Substitutions in a Nanobody Directed at a PilZ Domain Protein

The target is a PilZ domain-containing protein from Sphingomonadaceae.

Target sequence: MTDQGGSQITGAPQRRNAPRHKLFEPVTLHLSGIETRAHFLDLSSSGALVHSDAPPPPGAYVGVHAPSLETSGRVRWVNGKRFGIQFSQLLTVEVINKLIRPR

Starting nanobody (both chains are numbered sequentially, with no antibody numbering scheme): QVQLVESGGALVQPGGSLRLSCAASGFSVSSALLRWYRQAPGKEREWVAGMLPDPTVISYEDSVKGRFTISRDDARNTVYLQMNSLKPEDTAVYYCNVYLRRSYWGQGTQVTVSS

The predicted pose of the binder on its target:
């Protein structure tokens, strides 16, 4: 499973992708009144790679909760216990920094 | 009452190996999200490796993948980080971290890779 980010155009630094941050952070998913424990494995402003023992189906709209994060996203693909989500709104740099800093 | 004590940090030459240990008390390592972090001088602490209570779910930061291995010994209640093919950029204080509703941290162990 690979990052689906953009591409380099002319030898210049990458300009179209938000940076991806590797991490290992617990989150809670909410779907149809059911909570599921999950973990972010990587993260950008637009999405995340997520692991769960009970992945939601592709296309599902899930709430995403962590101590520093209250948002939602669409499940874009599922492969085994890993899945990609696209956030409904871009995460701000401030939110990303709170998620990637150890506490 | 959760306590984490790291050990095994040392000075080694490039290409060398070290195994870090994190002795845990106050909880079972098999019940927690286990992580290793490191902090190089002048840099922010960064995640290195992690393992879920299901020990088949393991992940590594890209620069250490294939060189470092996280593991645990449930009977000794200890988490390990086997570090092979060490490079100067691996020089850092390494921290054991456990998540049980909140994070708990050890005091760290210094790894220095220098010729």
């Amino acid at each position: 499973m690979t990052d689906q980010g953009g591409s380099q155009i002319t030898g210049a630094p990458q300009r179209r992708n938000a940076p991806r941050h590797k991490l290992f952070e617990p989150v809670t998913l909410h779907l149809s009144g059911i909570e599921t424990r999950a973990h972010f494995l990587d993260l950008s402003s637009s999405g995340a790679l997520v692991h769960s023992d009970a992945p939601p189906p592709p296309g599902a709209y899930v709430g995403v909760h962590a101590p520093s994060l209250e948002t939602s996203g669409r499940v874009r693909w599922v492969n085994g216990k890993r899945f990609g989500i696209q956030f409904s709104q871009l995460l701000t740099v401030e939110v990303i920094n709170k998620l990637i800093r150890p506490r | 009452q959760v306590q984490l004590v790291e050990s095994g940090g040392a000075l080694v030459q490039p290409g060398g190996s070290l195994r870090l240990s994190c002795a845990a008390s106050g909880f079972s390592v098999s019940s927690a999200l286990l992580r290793w972090y490191r902090q190089a001088p002048g840099k922010e602490r960064e995640w290195v490796a992690g393992m879920l209570p299901d020990p088949t779910v393991i992940s590594y930061e890209d620069s250490v993948k294939g060189r470092f291995t996280i593991s645990r010994d449930d009977a000794r209640n200890t988490v390990y980080l086997q570090m092979n093919s060490l490079k100067p950029e691996d020089t850092a204080v390494y921290y054991c971290n456990v998540y049980l509703r909140r994070s708990y941290w050890g005091q760290g162990t210094q790894v220095t890779v220098s010729s």

All structures and binding outcomes described here are computational predictions, and none has been measured.

The starting nanobody serves as the initial template, and the first candidate carries R35→I in CDR1. The substitution is predicted to be deleterious. It exchanges a long, positively charged side chain for a branched hydrocarbon that cannot form hydrogen bonds. Neither version can be placed reliably on the target, so no particular contact accounts for the difference.

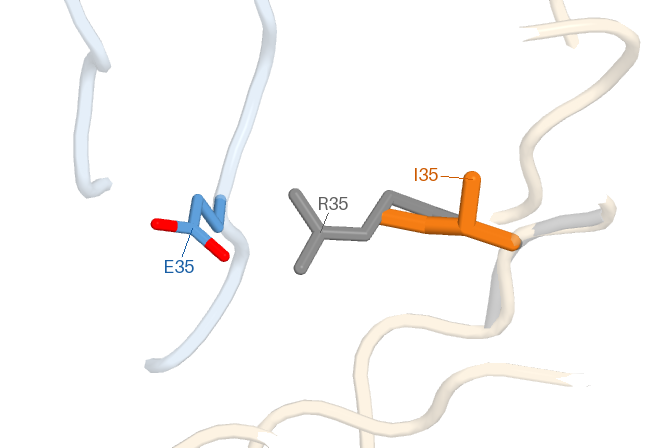
R35→I near target E35, with the old binder laid onto the new pose; in all close-ups the old side chain is gray, the new one orange and the target's residues blue. Throughout, dashed lines are the polar contacts of just the one model drawn; the text follows the consensus of the predictions, so the two can differ.

The next candidate combines R35→M in CDR1 with L52→V and V57→K in CDR2, and is expected to be a weaker binder. One positive charge is removed, another is added, and the side chain at 52 is shortened. The binding mode remains uncertain, and the effects of the three substitutions cannot be separated.

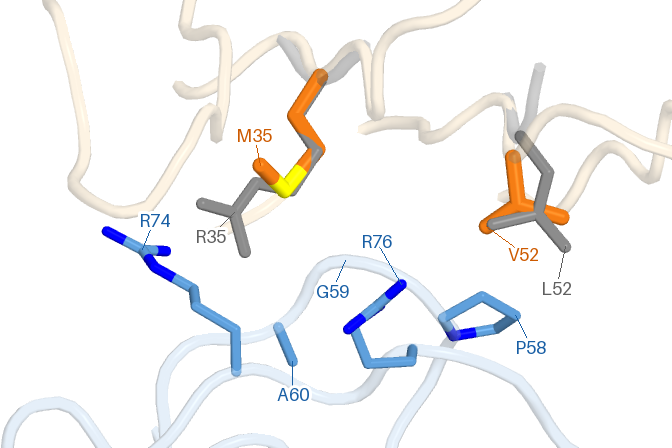
R35→M and L52→V with target P58, G59, A60, R74 and R76, the old binder laid onto the new pose.

G50→D, at the start of CDR2, is predicted to be deleterious. Aspartate puts a carboxylate where there was no side chain and restricts the backbone more than glycine does. Either could be costly, but there is no dependable model of the complex in which to check.

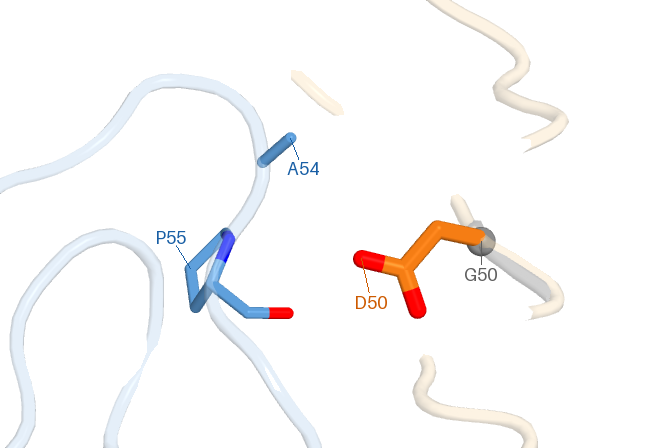
G50→D with target A54 and P55, the old binder laid onto the new pose.

With G50→V at the same position, the prediction is for weaker binding. The placement on the target is still unresolved. Since a charged and a nonpolar replacement both fare worse than glycine, charge alone is unlikely to be the difficulty.

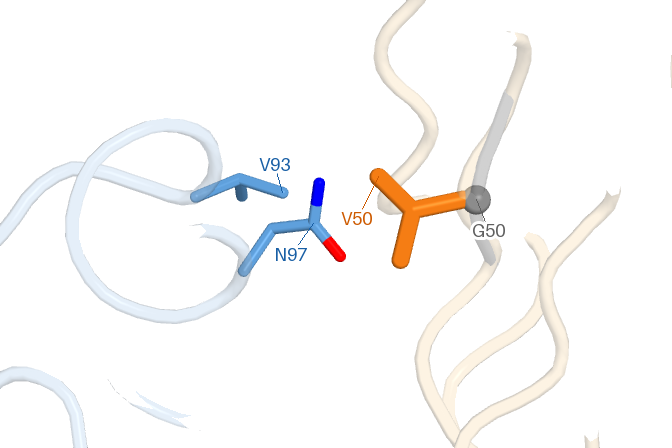
G50→V with target V93 and N97, the old binder laid onto the new pose.

The CDR2 substitution V57→G yields a candidate expected to bind more weakly. Removing the valine side chain takes away hydrophobic surface and generally loosens a loop, although no trustworthy contacts are available to show whether this is the cause.

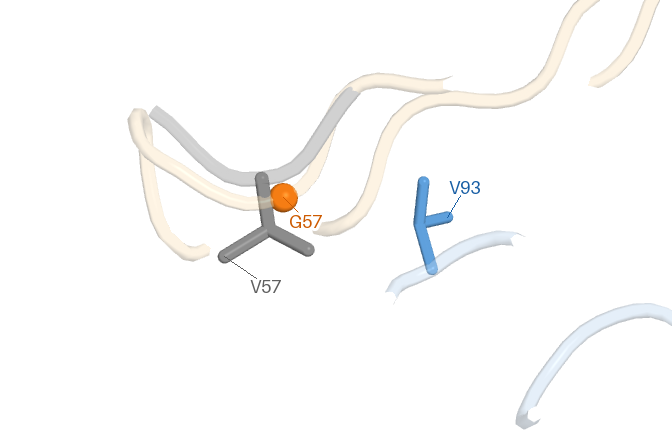
V57→G with target V93, the old binder laid onto the new pose.

L52→N in CDR2 is predicted to be deleterious. Asparagine has a shape much like that of leucine but ends in a polar amide. Adding polarity at roughly the same size does not settle the nanobody into a defined position, and the template is unchanged.

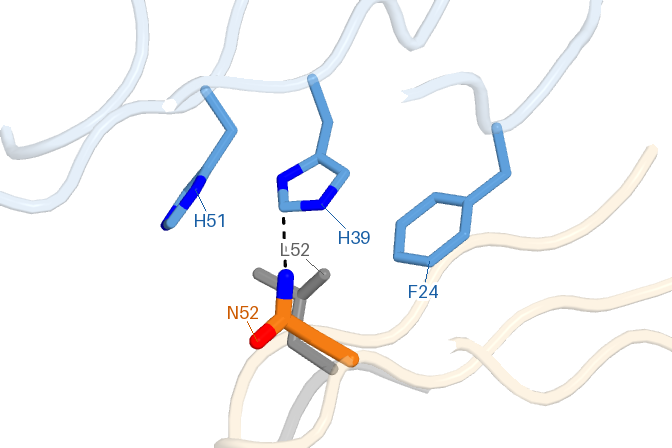
L52→N with target F24, H39 and H51.

A candidate with L52→S is expected to be a much stronger binder, and it becomes the template. Where the leucine version had no reliable binding mode, this one docks with S52 against F24, in a loop of the target. Binder L33 and V57 lie against the same phenylalanine, while binder R35 contacts it, hydrogen-bonds to its backbone and forms a salt bridge with target E25. Because asparagine did not help, the likely advantage of serine is its small size, which may let these neighbors close around the aromatic ring.

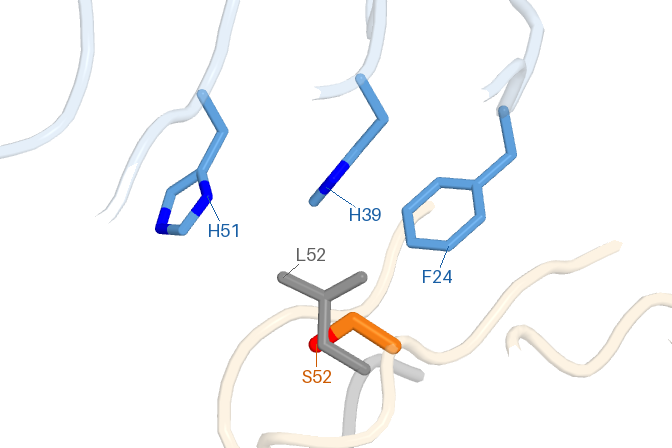
L52→S with target F24, H39 and H51.

On the S52 template, G50→E is predicted to be strongly deleterious. Binder G50 just grazes target F24, and with glutamate in its place the defined binding mode is lost. A plausible reading is that the absence of a side chain leaves room for the ring, which would also fit the earlier results with aspartate and valine.

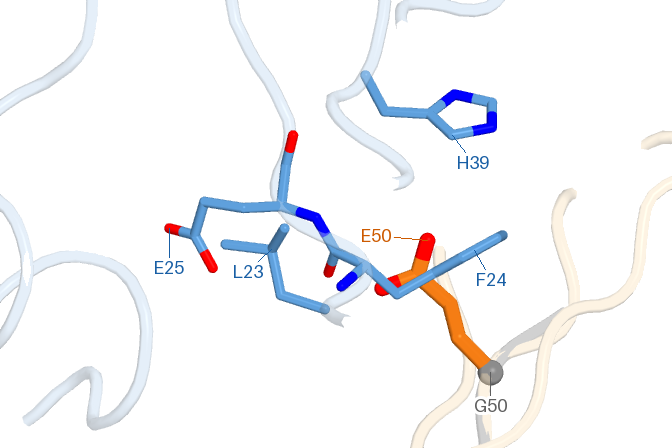
G50→E with target L23, F24, E25 and H39, the variant laid onto the earlier design's pose.

The next candidate has L33→V in CDR1, the reversion S52→L and S103→D in CDR3. Its predicted binding is far weaker. In the template, L33 rests on target F24 and P26, S52 on F24, and S103 lightly brushes target P102 and R103; the candidate has no reliable placement. The return of leucine at 52 is a reasonable suspect, given the starting design, but the other substitutions may contribute.

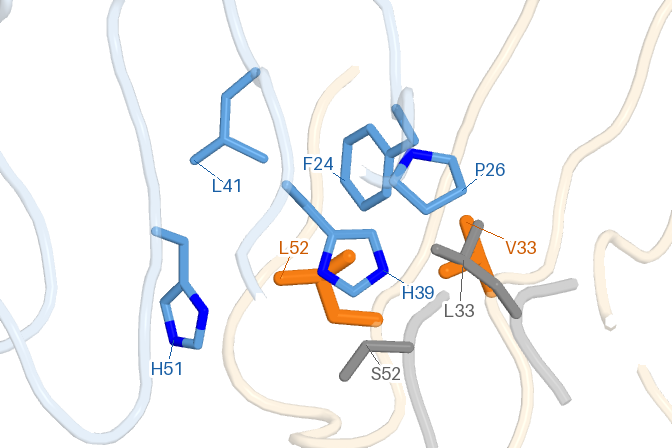
S52→L and L33→V with target F24, P26, H39, L41 and H51.

Together, V57→Y in CDR2 and Y99→W and S103→I in CDR3 are predicted to be highly deleterious. Binder V57 normally fits against target F24 and H51, and binder Y99 lies on target P26, a common pairing of aromatic ring and proline. All three replacements are larger, and the docked arrangement is no longer supported. Crowding is a possible cause, though it cannot be assigned to one position.

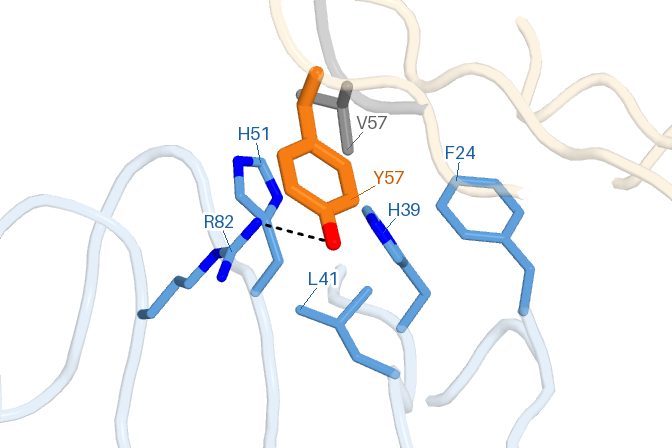
V57→Y with target F24, H39, L41, H51 and R82.

S103→E alone gives a candidate expected to be a much weaker binder. Binder S103 makes only glancing contact with P102 and R103 at the target's C-terminus. A glutamate might seem a natural partner for that arginine, yet the complex loses its defined geometry. So light a contact does not explain so large an effect, but the result shows that a nearby opposite charge is no guarantee of a salt bridge.

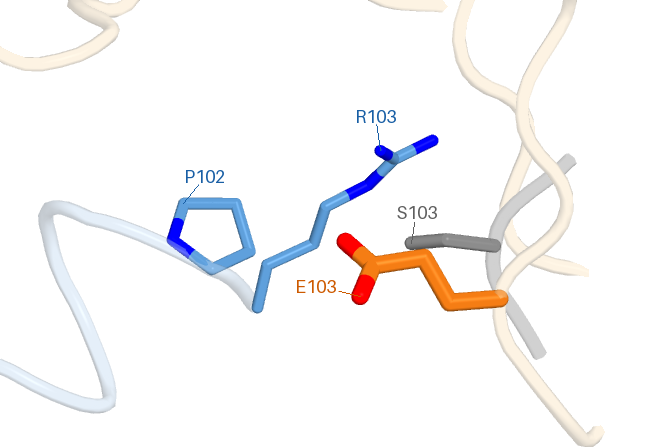
S103→E with target P102 and R103.

Combining L33→M, G50→V and V57→L is predicted to be strongly deleterious. In the template, all three positions touch target F24. Here the nanobody adopts a different pose, with M33 against target H21, I96 and I100, V50 against V93 and N97, and L57 against V93. The added bulk may no longer fit around F24, and the alternative, largely hydrophobic contacts do not appear to compensate.

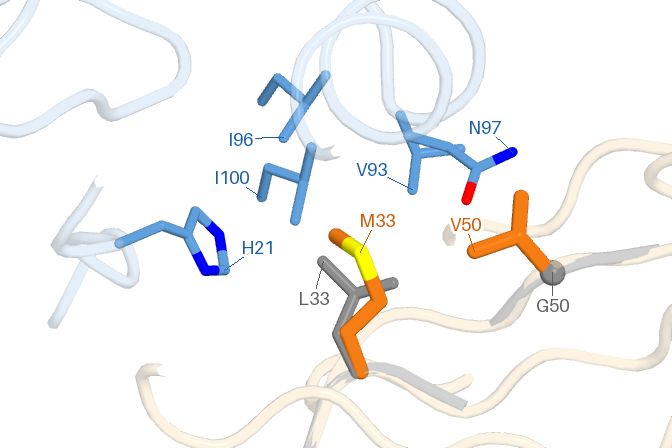
L33→M and G50→V with target H21, V93, I96, N97 and I100, the old binder laid onto the new pose.

A candidate bearing S28→T and L33→V in CDR1, along with S52→L, is expected to bind far more weakly. Binder S28 has no persistent contact with the target, whereas L33 and S52 both meet target F24. As in the earlier candidate containing V33 and L52, no dependable binding mode remains. This casts suspicion on the shared pair without distinguishing between its members.

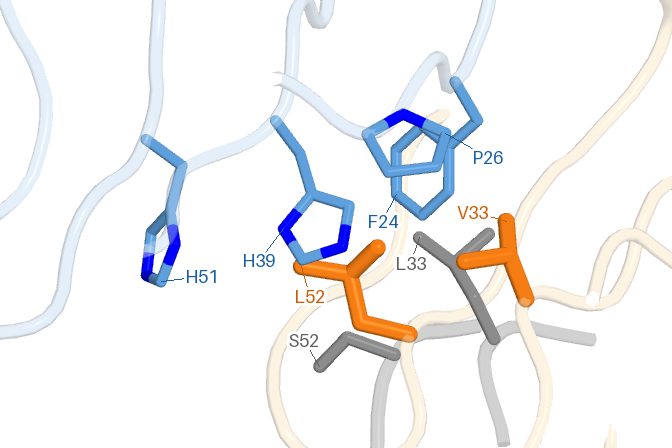
L33→V and S52→L with target F24, P26, H39 and H51.

For R35→I, Y99→W and S103→D together, the prediction is a large loss of binding. Isoleucine can reproduce neither the hydrogen bond from binder R35 to the backbone of target F24 nor the salt bridge to target E25. The other substitutions alter the contacts with target P26 and the C-terminus, and the candidate cannot be docked with confidence. Losing the arginine is a chemically sensible explanation, but it is not isolated here.

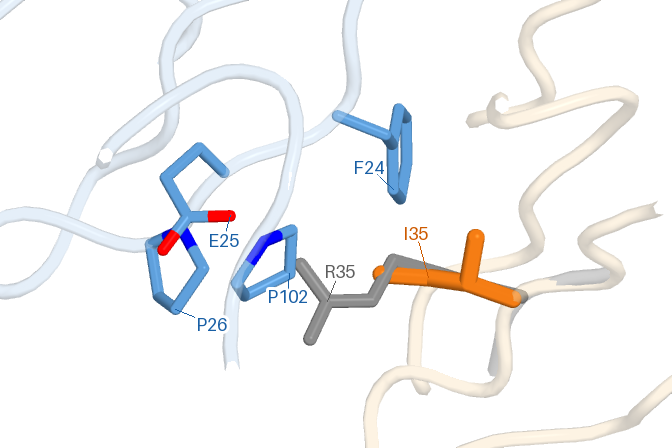
R35→I with target F24, E25, P26 and P102, the variant laid onto the earlier design's pose.

The set S52→Y, V57→Q and Y99→T is predicted to be severely deleterious. It enlarges one binder residue that touches target F24, makes another polar, and removes the ring that lies on target P26. The binding mode becomes uncertain. This agrees with a preference for a small residue at 52, although any of the three could be responsible.

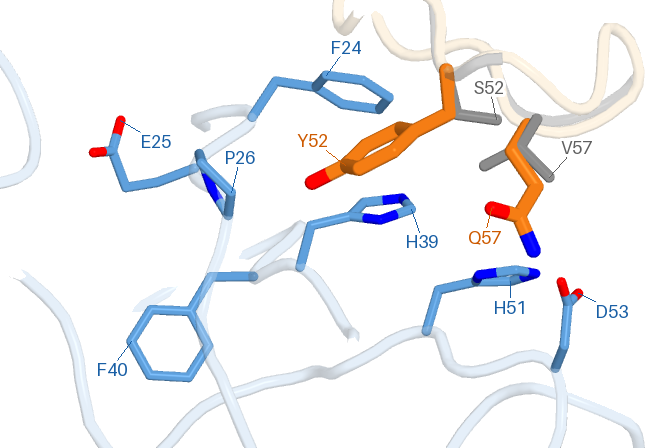
S52→Y and V57→Q with target F24, E25, P26, H39, F40, H51 and D53, the variant laid onto the earlier design's pose.

D54→E in CDR2 is predicted to be beneficial, and it joins S52 in the template. Binder D54 sits close to target D53, an unfavorable meeting of negative charges. Glutamate, longer by one methylene group, is free of that encounter in this model and lightly touches R37 on a target strand. The backbones of binder P53 and P55 now hydrogen-bond to that arginine, and P55 also rests against it. The gain probably comes from relieved repulsion and a better seated loop more than from the glutamate's own contact.

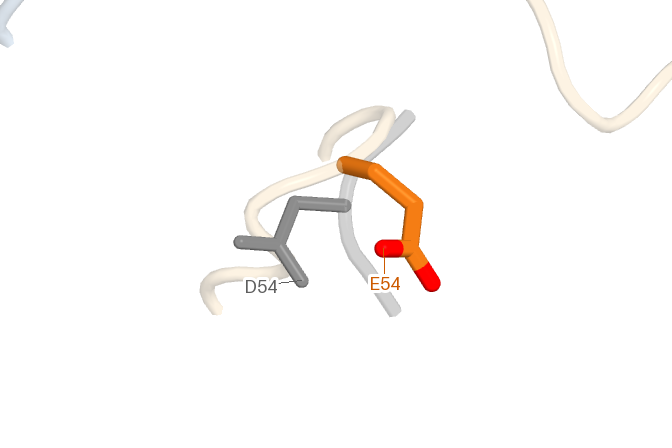
D54→E, with the old binder laid onto the new pose and no target residue close enough to be drawn.

With T56→S in CDR2, the candidate is expected to be a much weaker binder. Neither threonine nor serine holds a steady contact with the target, but the interactions of binder P53 and P55 with target R37 disappear. The effect therefore seems indirect: in this template, the branched threonine may help hold the loop in the shape that reaches the arginine.

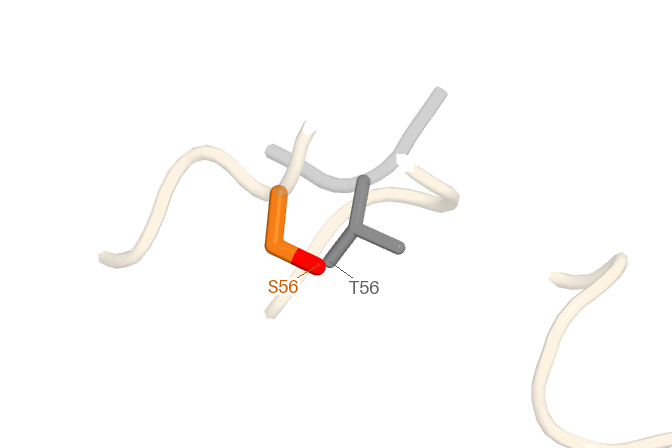
T56→S, with no target residue close enough to be drawn.

The next candidate combines L33→S in CDR1, T56→S in CDR2 and L100→S in CDR3. It is predicted to be a stronger binder and becomes the template. S33 gives up the leucine's contact with target F24, keeps the one with P26 and gains a hydrogen bond to target H39. S56 now makes a backbone hydrogen bond to target H51 and a hydrogen bond to target D53. Position 100 has no lasting contact before or after.

The neighboring residues also adjust. Binder E54 forms a salt bridge with target R37, though it comes near the like charge of target D53, and binder V57 reaches target L41. Binder S52 leaves F24, and the backbone hydrogen bonds from binder P53 and P55 to R37 are lost. Since T56→S alone was predicted to be harmful, the improvement depends on one or both of its companions. A smaller residue at 33 may let CDR2 settle differently against the target's strands, but no candidate tests this separately.

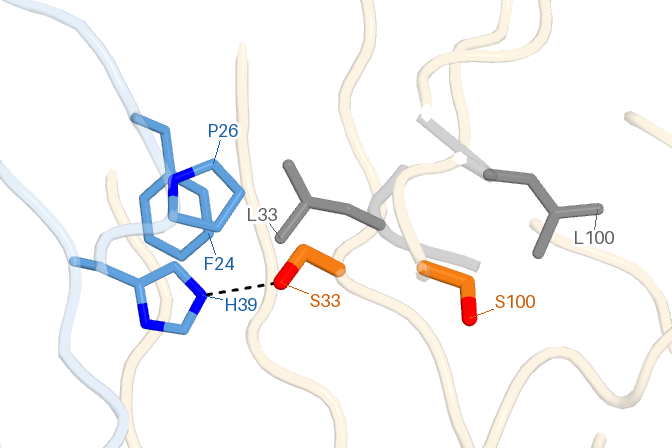
L33→S and L100→S with target F24, P26 and H39.

On this template, G50→F is predicted to be strongly deleterious. The slight contact between the glycine and target F24 gives way to a complex with no reliable geometry. Two phenyl rings can pack well when there is room, but acidic, aliphatic and aromatic replacements have all fared poorly here, suggesting that the position needs the space or backbone freedom of glycine.

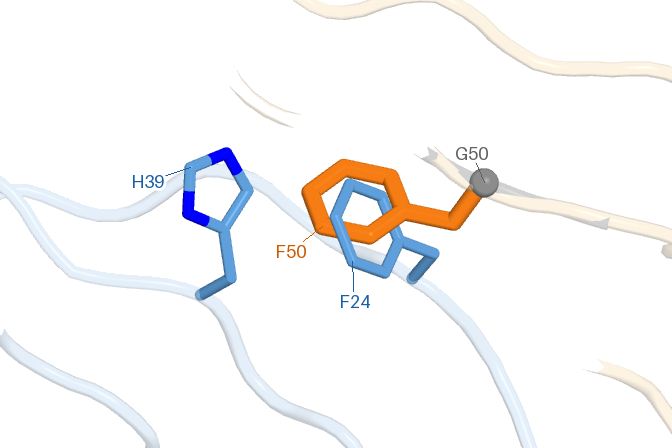
G50→F with target F24 and H39, the variant laid onto the earlier design's pose.

The best design overall thus carries L33→S, L52→S, D54→E, T56→S and L100→S. It has a confidently modelled interface and is expected to be a much stronger binder than the starting nanobody.

Final sequence: QVQLVESGGALVQPGGSLRLSCAASGFSVSSASLRWYRQAPGKEREWVAGMSPEPSVISYEDSVKGRFTISRDDARNTVYLQMNSLKPEDTAVYYCNVYSRRSYWGQGTQVTVSS

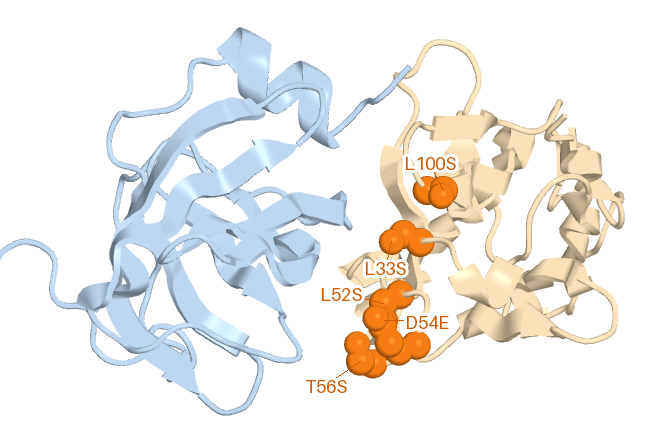
The whole final complex, with the target in pale blue, the binder in pale orange and the side chains that differ from the start as orange spheres.

For this target, the predictions favor a binder that surrounds F24 while leaving it room. Binder R35, W47, V57 and S59 contact the ring, with glycine at 50 and a small serine at 52 nearby. Arginine suits position 35 because it can engage both the backbone of target F24 and the charge of E25. A compact hydrophobic residue at 57 fits among target F24, L41 and H51, and tyrosine at 99 covers target P26 and P67. The polar surface beside these is met by serine at 33 for target H39, glutamate at 54 for R37, and serine at 56 for H51 and D53, the last being favored only in combination.

The framework also contributes in the model, although these positions were not varied. Binder W47 extends over target K22 and L23, and K22 receives a backbone hydrogen bond from binder Y60 and a salt bridge from D62. At the target's C-terminus, binder E44 lies against R101, Y37 against P102, and W105 against P102 and R103. Like charges remain close between binder R45 and target R103, and between binder E54 and target D53.

The predictions argue against replacing the binder's G50, placing a larger residue at 52, stripping the side chain from 57 or putting glutamate at 103. They also disfavor removing R35 and, on the evidence of combined substitutions only, adding bulk at 57 or replacing Y99. What they favor is modest side chains around target F24, supported by well-placed hydrogen bonds and salt bridges.